The target is the mitochondrial thiosulfate sulfurtransferase RDL1 from Hanseniaspora.

Target sequence: MGSNPSSLKLHDFNSVNTIIASPDYPKNITLVDVREFSELQKSGKIPGAINVPFNSQPSAFKYDQATWEESFANVPKPALDQELVFYCAAGRRAKAAADVAAEAGYENLGVYTGSFTDWQNNKGKTEAV

Starting antibody Fv, numbered sequentially along each chain: VH: EVQLLESGGDLIQPGGSLRLSCAASGVTISKNYFSWVRQAPGKGLEWVSIIYIIGLIDYADSVKGRFTISRDNSKNTLYLQMHSLRAEDTAVYYCARLNLLLDMDVWGKGTTVTVSS VL: DIVMTQSPSFLSASVGDRVTITCRASQGIDDELAWYQQKPGKAPKLLIQADLKLASGVPSRFSGSGSGTEFTLTISSLQPEDFATYYCQQEYGDSWTFGQGTKVEIK

Here is the predicted structure of the unmutated complex.
């Protein structure tokens, strides 16, 4: 299927900051940091985000359950109906990861296009890894 | 076998418009990432634009507002619509398919655009 | 934009030599760098992917290394078919940039 802009939400700093402040977070929305782990070690991450590195694991959201558990031992695979919001350093990998998740059957997808660079520029709260 | 063939390059005056085409075979345009990359005579490579599968688009700053990437799934063809052309847009224009890591793993042979008064 | 600076711009070497080309980024780009090879009159060809794996059909004498701001392409034993211009490209930012190129010629 080609582009489906109506099924993809675009987020900015304020909307992500609202997400992490919600009492339902992180159960209602999964933030997915698709940077490589070494990037998180240097900068931290948005609080509560899971790390699914895009360059080393580009097909992760297409994995079956067994492959996911082998690759991400302490990160439960999000259910297909879970809302996912992807971010990376500047947005490119996040857009690509959302494409992979859409192909895998995830229907509630968003991208934080400004990503961690925008988060840092707005002095967003970070969590050490 | 994935193959990409660009066409539509021409000699044009500054301020003119031109549309480049990239016909794809062995790959479905709507299920793949595509970019345009250009190379001025005797110069290096310059990325121009990408279209993602989901339909998001990024442009190089040098072409924003003047160039539009698009695709026609029924013709399996990628386009680059260029307006307000300048001498510095003179280049060979390549279309490229990107893999999952967003590296350009298949390239067309290029089409030449010359902007000269 | 992230500026990519290649060193050297031009390299003359003999068949069998170990060749190294360096690419420096103007800011940290972690591992988000690919290498391309371009022969005269031809389109570029992907050589080393952003995960440092060789692209399909690329000989094992090619390797990439580095992270952050400093990256190296190595040809362990230069062959006659390796005469080309080599480009690095960062894939980190929202505006992708290439290095200026390194032309490799045989002595």

All structures and effects come from computed predictions, not from measurements.

Heavy-chain Leu101, in CDR-H3, rests against the target's Asn55 and Pro58. Is Leu101Phe predicted to be a help, a hindrance or neither for binding? A hindrance. The variant cannot be placed reliably on the target, so its contacts are unknown, but a rigid ring may fit this loop less well than leucine does. The starting design remains the template, meaning the best design so far.

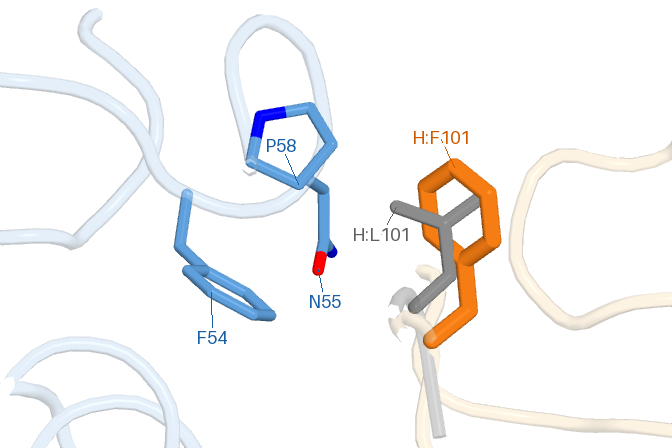
Heavy-chain Leu101Phe beside the target's Phe54, Asn55 and Pro58, with the old side chain in gray, the new one in orange and target residues in blue. These views use one predicted model apiece and draw its polar contacts as dashes; the text goes by what most predictions agree on, which may be fewer bonds.

Heavy-chain Leu100 only grazes the target's Phe54, Pro58, Ser59 and Val100. Is the Leu100Phe variant expected to be a weaker or stronger partner? Weaker, it appears, and the template stays. With no trustworthy pose the cause is uncertain, though light contact need not mean there is room for a larger residue.

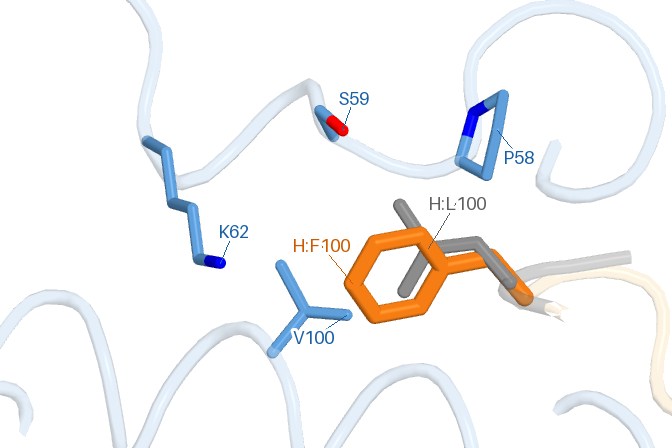
Heavy-chain Leu100Phe near the target's Pro58, Ser59 and Val100.

Heavy-chain Ile54, in CDR-H2, lies against the target's Leu8 and Asp99, and its backbone hydrogen-bonds to Asp99. Is the Ile54Val variant predicted to bind less or more avidly than the template? Less avidly, so it is dropped. Its position on the target is unresolved, but valine is a carbon shorter and may cover this partly nonpolar patch less well.

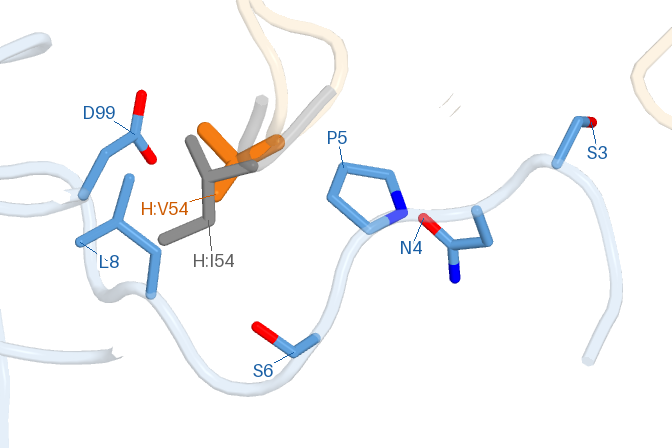
Heavy-chain Ile54Val with the target's Pro5, Leu8 and Asp99.

Heavy-chain Gly55 just brushes the target's Ser3, while heavy-chain Leu102 sits against the target's Arg92 and Ala96. With Gly55Ala and Leu102His together, is the modelled binder stronger or weaker than the template? Much weaker, and neither mutation is kept. No dependable pose emerges. Alanine could strain a turn that suits glycine, or polar histidine could spoil the leucine's packing, and this trial cannot separate the two.

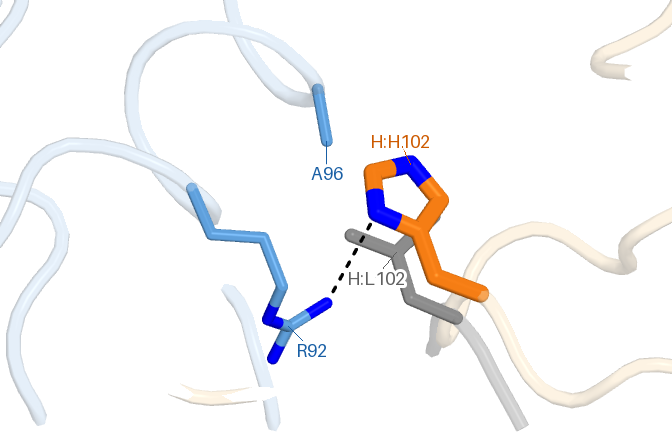
Heavy-chain Leu102His with the target's Arg92 and Ala96.

Heavy-chain Tyr52 leans on the target's Lys95, and heavy-chain Ile53 meets the target's Asp99 through packing and a backbone hydrogen bond. Do Tyr52Phe and Ile53Phe together help or hinder predicted binding? They hinder it, leaving the template unchanged. The pose is again too uncertain to read. Either the missing hydroxyl at 52 or the added bulk at 53 could be responsible.

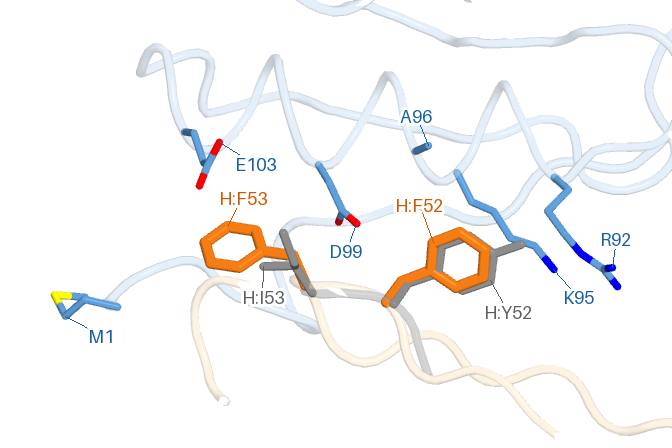
Heavy-chain Tyr52Phe and Ile53Phe with the target's Lys95, Ala96 and Asp99.

In CDR-L1, light-chain Asp30 touches the target's Glu39 and forms a salt bridge with its Lys42. Light-chain Glu32 hydrogen-bonds to the target's Asn55 and pairs with its Arg92 and Arg93. Both acids lie near the like charge of Glu39. Do Asp30Tyr and Glu32Asp make a weaker or stronger predicted partner? Stronger, it appears, and this becomes the template.

Tyr30 lies against Glu39 and Lys42. The shorter Asp32 keeps Asn55 and Arg93, gives up Arg92 and no longer crowds Glu39. Heavy-chain Tyr33 loses a hydrogen bond to the target's Asp99. Drawing the acid at 32 away from Glu39 may ease repulsion, but neither mutation can be credited alone.

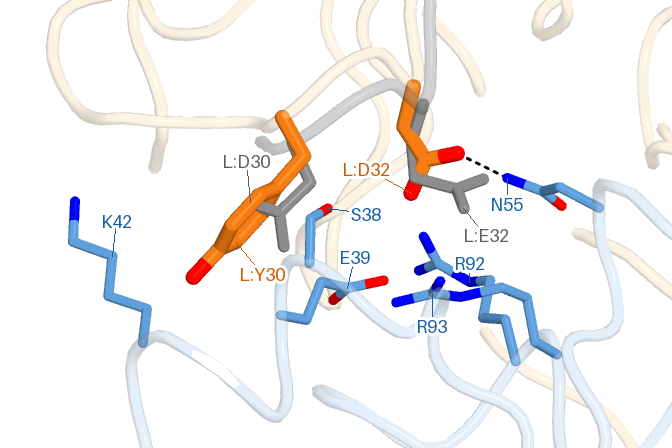
Light-chain Asp30Tyr and Glu32Asp with the target's Glu39, Lys42, Asn55, Arg92 and Arg93.

Light-chain Tyr30 now spans the target's Glu39 and Lys42. Is the Tyr30Gln variant expected to bind less or more avidly? Less avidly, so tyrosine stays. Glutamine reaches only Glu39, although heavy-chain Tyr33 regains its hydrogen bond to the target's Asp99. Glutamine offers neither a broad ring nor a charge complementary to Lys42, which may matter, but these mixed changes do not settle the cause.

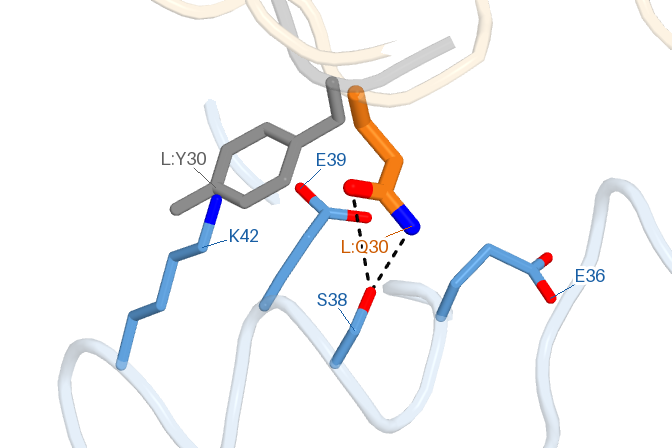
Light-chain Tyr30Gln with the target's Glu39 and Lys42.

In the current template, heavy-chain Ile54 touches the target's Pro5, Leu8 and Asp99. Is the Ile54Leu variant predicted to be a stronger or weaker binder? Stronger, and it takes over as the template. Leucine keeps Leu8 and the packing and backbone hydrogen bond at Asp99, and now reaches the target's Ala98 and Ala102, while light-chain Tyr30 slips off the target's Lys42. Leucine branches farther from the backbone than isoleucine or valine, which probably lets it settle against these small helix residues.

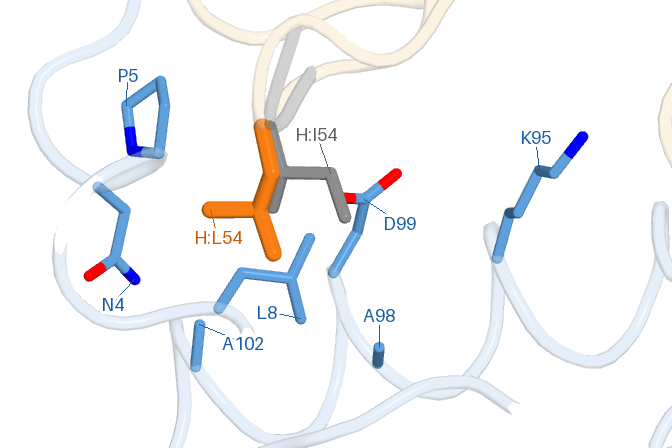
Heavy-chain Ile54Leu with the target's Pro5, Leu8, Ala98, Asp99 and Ala102.

Heavy-chain Tyr33, in CDR-H1, rests on the target's Ala96 and Asp99 and hydrogen-bonds to the Ala96 backbone. In CDR-L3, light-chain Glu91 and Gly93 each hydrogen-bond to the target's Arg92 through their backbones. What is the predicted verdict on heavy-chain Tyr33Trp with light-chain Glu91Ile and Gly93Ser: help, hindrance or neither? A help, and all three enter the template.

Trp33 covers Ala96, Asp99 and the target's Val100, and its hydrogen bond goes to Asp99. Ile91 keeps the backbone bond and also packs against Arg92, whereas Ser93 only skims Arg92 and the target's Ala90. Elsewhere, heavy-chain Tyr52 meets Ala96, light-chain Tyr30 returns to the target's Lys42, and light-chain Asp32 pairs with Arg92. Broader nonpolar coverage of the helix is a plausible reason, though each mutation's share is unknown.

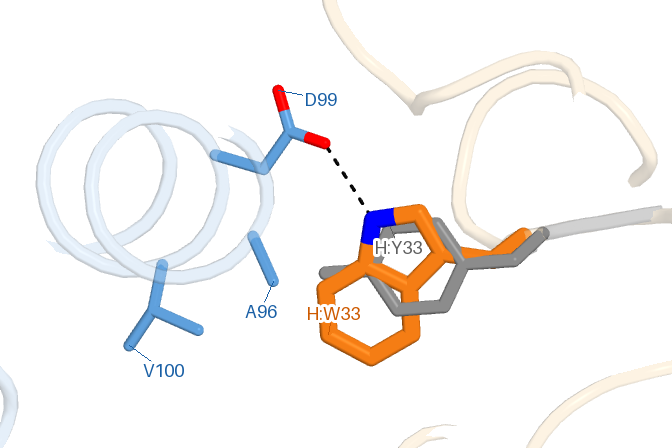
Heavy-chain Tyr33Trp with the target's Ala96, Asp99 and Val100.

Heavy-chain Leu54 nestles among the target's Pro5, Leu8, Ala98, Asp99 and Ala102, and heavy-chain Asp58 forms a salt bridge with the target's Lys95. Is the variant with Leu54Asn and Asp58Asn a weaker or stronger partner in the prediction? Weaker, it appears, and it is set aside. Asn54 adds hydrogen bonds to Asp99 and the Lys95 backbone but loses Pro5, Ala98 and Ala102, while Asn58 holds no lasting contact. The new bonds seem not to repay the combined loss of packing and charge pairing.

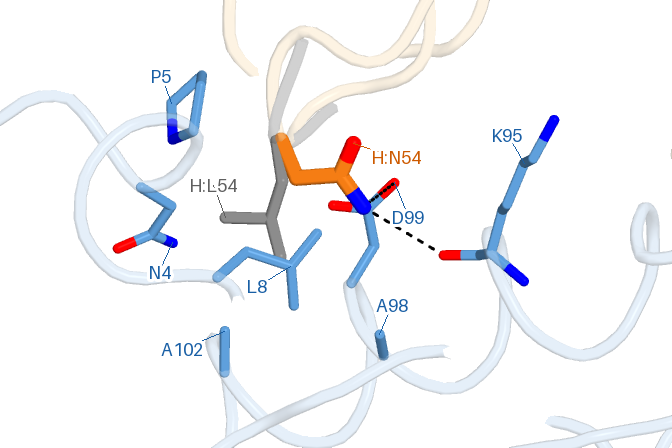
Heavy-chain Leu54Asn with the target's Pro5, Leu8, Lys95, Ala98, Asp99 and Ala102.

Light-chain Asp94 touches the target's Gly91, hydrogen-bonds to its Arg92 backbone and forms a salt bridge with its Lys95. Is the Asp94Asn variant modelled to bind less or more avidly? About equally avidly, so the template keeps aspartate. Asparagine instead packs against the target's Ala90 and hydrogen-bonds to that residue's backbone. The new contacts may offset the old, suggesting that this salt bridge is dispensable.

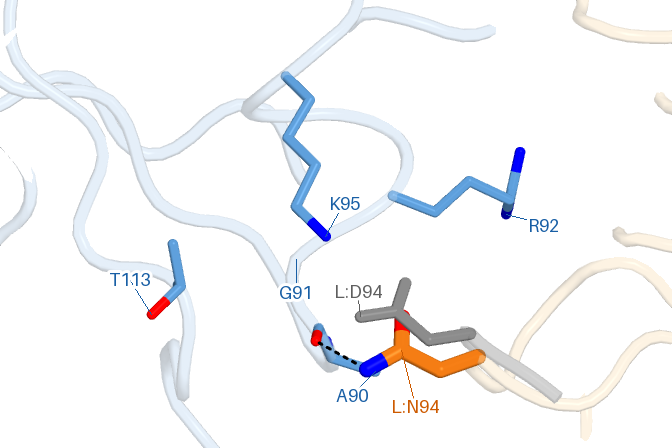
Light-chain Asp94Asn with the target's Ala90, Gly91, Arg92 and Lys95.

Heavy-chain Leu56 sits against the target's Leu8, Leu10 and Lys95. Is the Leu56Trp variant expected to be a stronger or weaker binder than the template? Weaker, and leucine stays. Tryptophan keeps those partners and adds the target's Asn4, Pro5, Val111 and Thr113, but heavy-chain Leu54 loses the target's Ala98. The large ring may displace its neighbor, so touching more of the target need not mean fitting better.

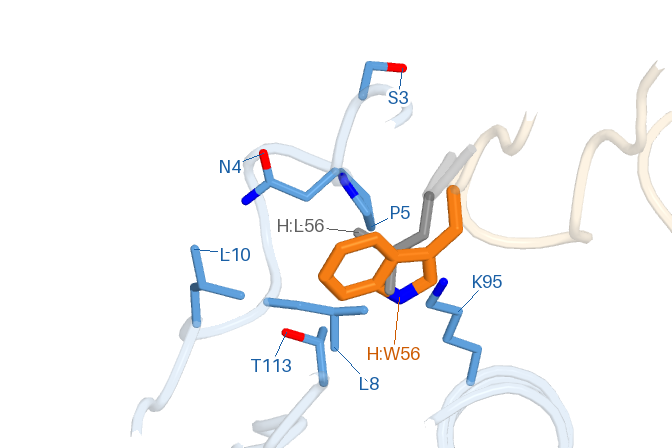
Heavy-chain Leu56Trp with the target's Asn4, Pro5, Leu8, Leu10, Lys95 and Thr113.

Heavy-chain Trp33 covers the target's Ala96, Asp99 and Val100, and light-chain Asp94 engages its Gly91, Arg92 and Lys95. Are heavy-chain Trp33Asp and light-chain Asp94Glu together a predicted help or hindrance? A large hindrance, and both are discarded.

Asp33 loses the ring's packing and hydrogen bond and puts a negative charge beside Asp99. Glu94 retains only the Lys95 salt bridge. Heavy-chain Tyr52 leaves Ala96 and light-chain Tyr30 leaves the target's Lys42, although heavy-chain Leu101 gains the target's Pro58. Lost packing and repulsion at 33 look the likelier cause, but neither mutation is tried alone.

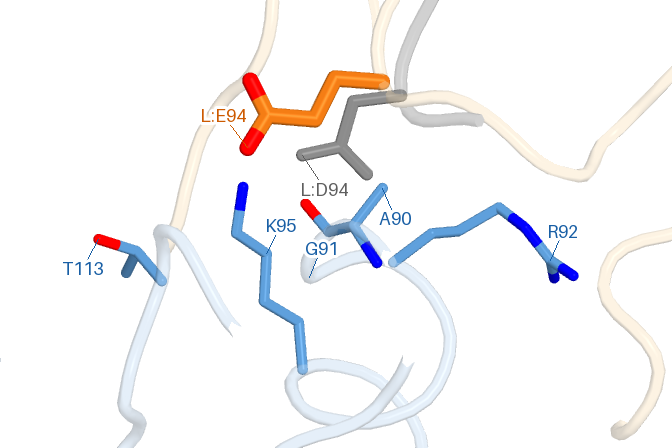
Light-chain Asp94Glu with the target's Gly91, Arg92 and Lys95.

Heavy-chain Asp103, in CDR-H3, has no persistent contact with the target. Is the Asp103Tyr variant computed to be a weaker or stronger partner? Stronger, it appears, and it becomes the template. Tyrosine makes no lasting contact either, but nearby heavy-chain Leu101 now rests on the target's Pro58. Direct contacts do not explain the gain, which might come from a change in the loop's shape or charge.

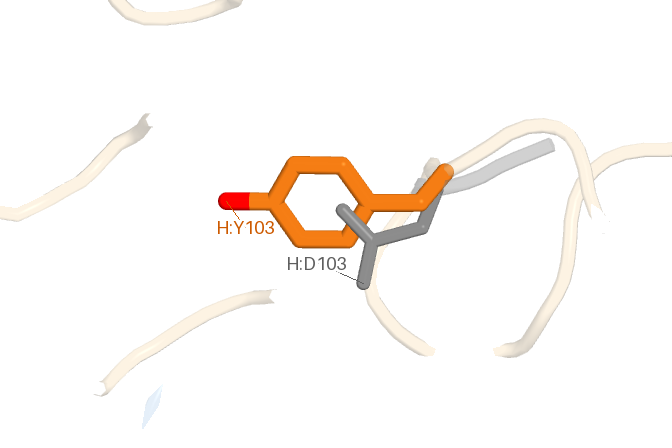
Heavy-chain Asp103Tyr, with no target residue close enough to be drawn.

In this template, light-chain Tyr30 touches only the target's Glu39. Is the Tyr30Asp variant predicted to bind less or more avidly? About equally avidly, so tyrosine is retained. Aspartate still touches Glu39 despite their like charges, while heavy-chain Leu102 loses the target's Phe54 and light-chain Tyr92 loses its Ala89. These contacts do not account for the tie, which cautions against crediting the earlier CDR-L1 gain to removing the charge at 30.

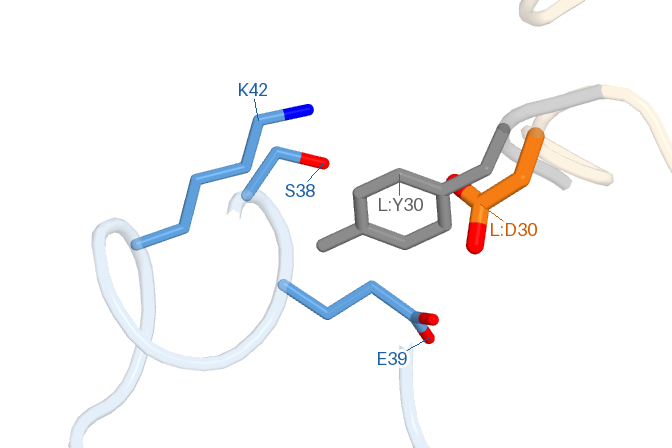
Light-chain Tyr30Asp with the target's Ser38, Glu39 and Lys42.

The best design overall carries heavy-chain Tyr33Trp, Ile54Leu and Asp103Tyr with light-chain Asp30Tyr, Glu32Asp, Glu91Ile and Gly93Ser. It is predicted to bind far better than the starting design, and its interface is modelled with confidence.

Final sequence: VH: EVQLLESGGDLIQPGGSLRLSCAASGVTISKNWFSWVRQAPGKGLEWVSIIYILGLIDYADSVKGRFTISRDNSKNTLYLQMHSLRAEDTAVYYCARLNLLLYMDVWGKGTTVTVSS VL: DIVMTQSPSFLSASVGDRVTITCRASQGIYDDLAWYQQKPGKAPKLLIQADLKLASGVPSRFSGSGSGTEFTLTISSLQPEDFATYYCQQIYSDSWTFGQGTKVEIK

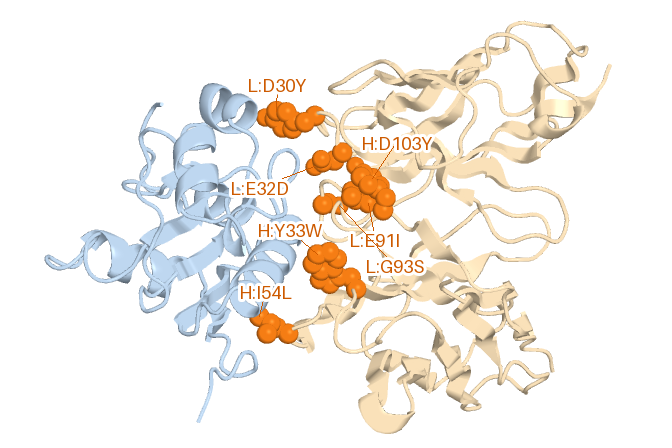
The whole final complex, with the target in pale blue, the binder in pale orange and the side chains that differ from the start as orange spheres.

The predictions favor a binder that covers the target's helix from Arg92 to Ala102 with well-fitted nonpolar side chains. Heavy-chain Trp33 supplies a broad ring over Ala96 and Val100 and a hydrogen bond to Asp99, which the backbones of heavy-chain Ile53 and Leu54 also hold. Leucine suits heavy-chain 54 and 56, around the target's Leu8, and heavy-chain 101 and 102, against its Pro58 and Ala96 respectively. Light-chain Ile91 and Trp96 pack against the target's Arg92.

Around this core, the favored design has short acids at heavy-chain 58 and light-chain 32, facing the target's Lys95 and Arg92, and tyrosine at heavy-chain 103, away from the contact surface. Light-chain 30 accepts tyrosine or aspartate, though glutamine fares worse, and light-chain 94 accepts aspartate or asparagine. The predictions argue against large rings at heavy-chain 56, 100 and 101, and against valine at heavy-chain 54. On the less certain evidence of paired mutations, they also disfavor polar replacements at heavy-chain 54 and 102, and an acid at heavy-chain 33 beside the target's Asp99.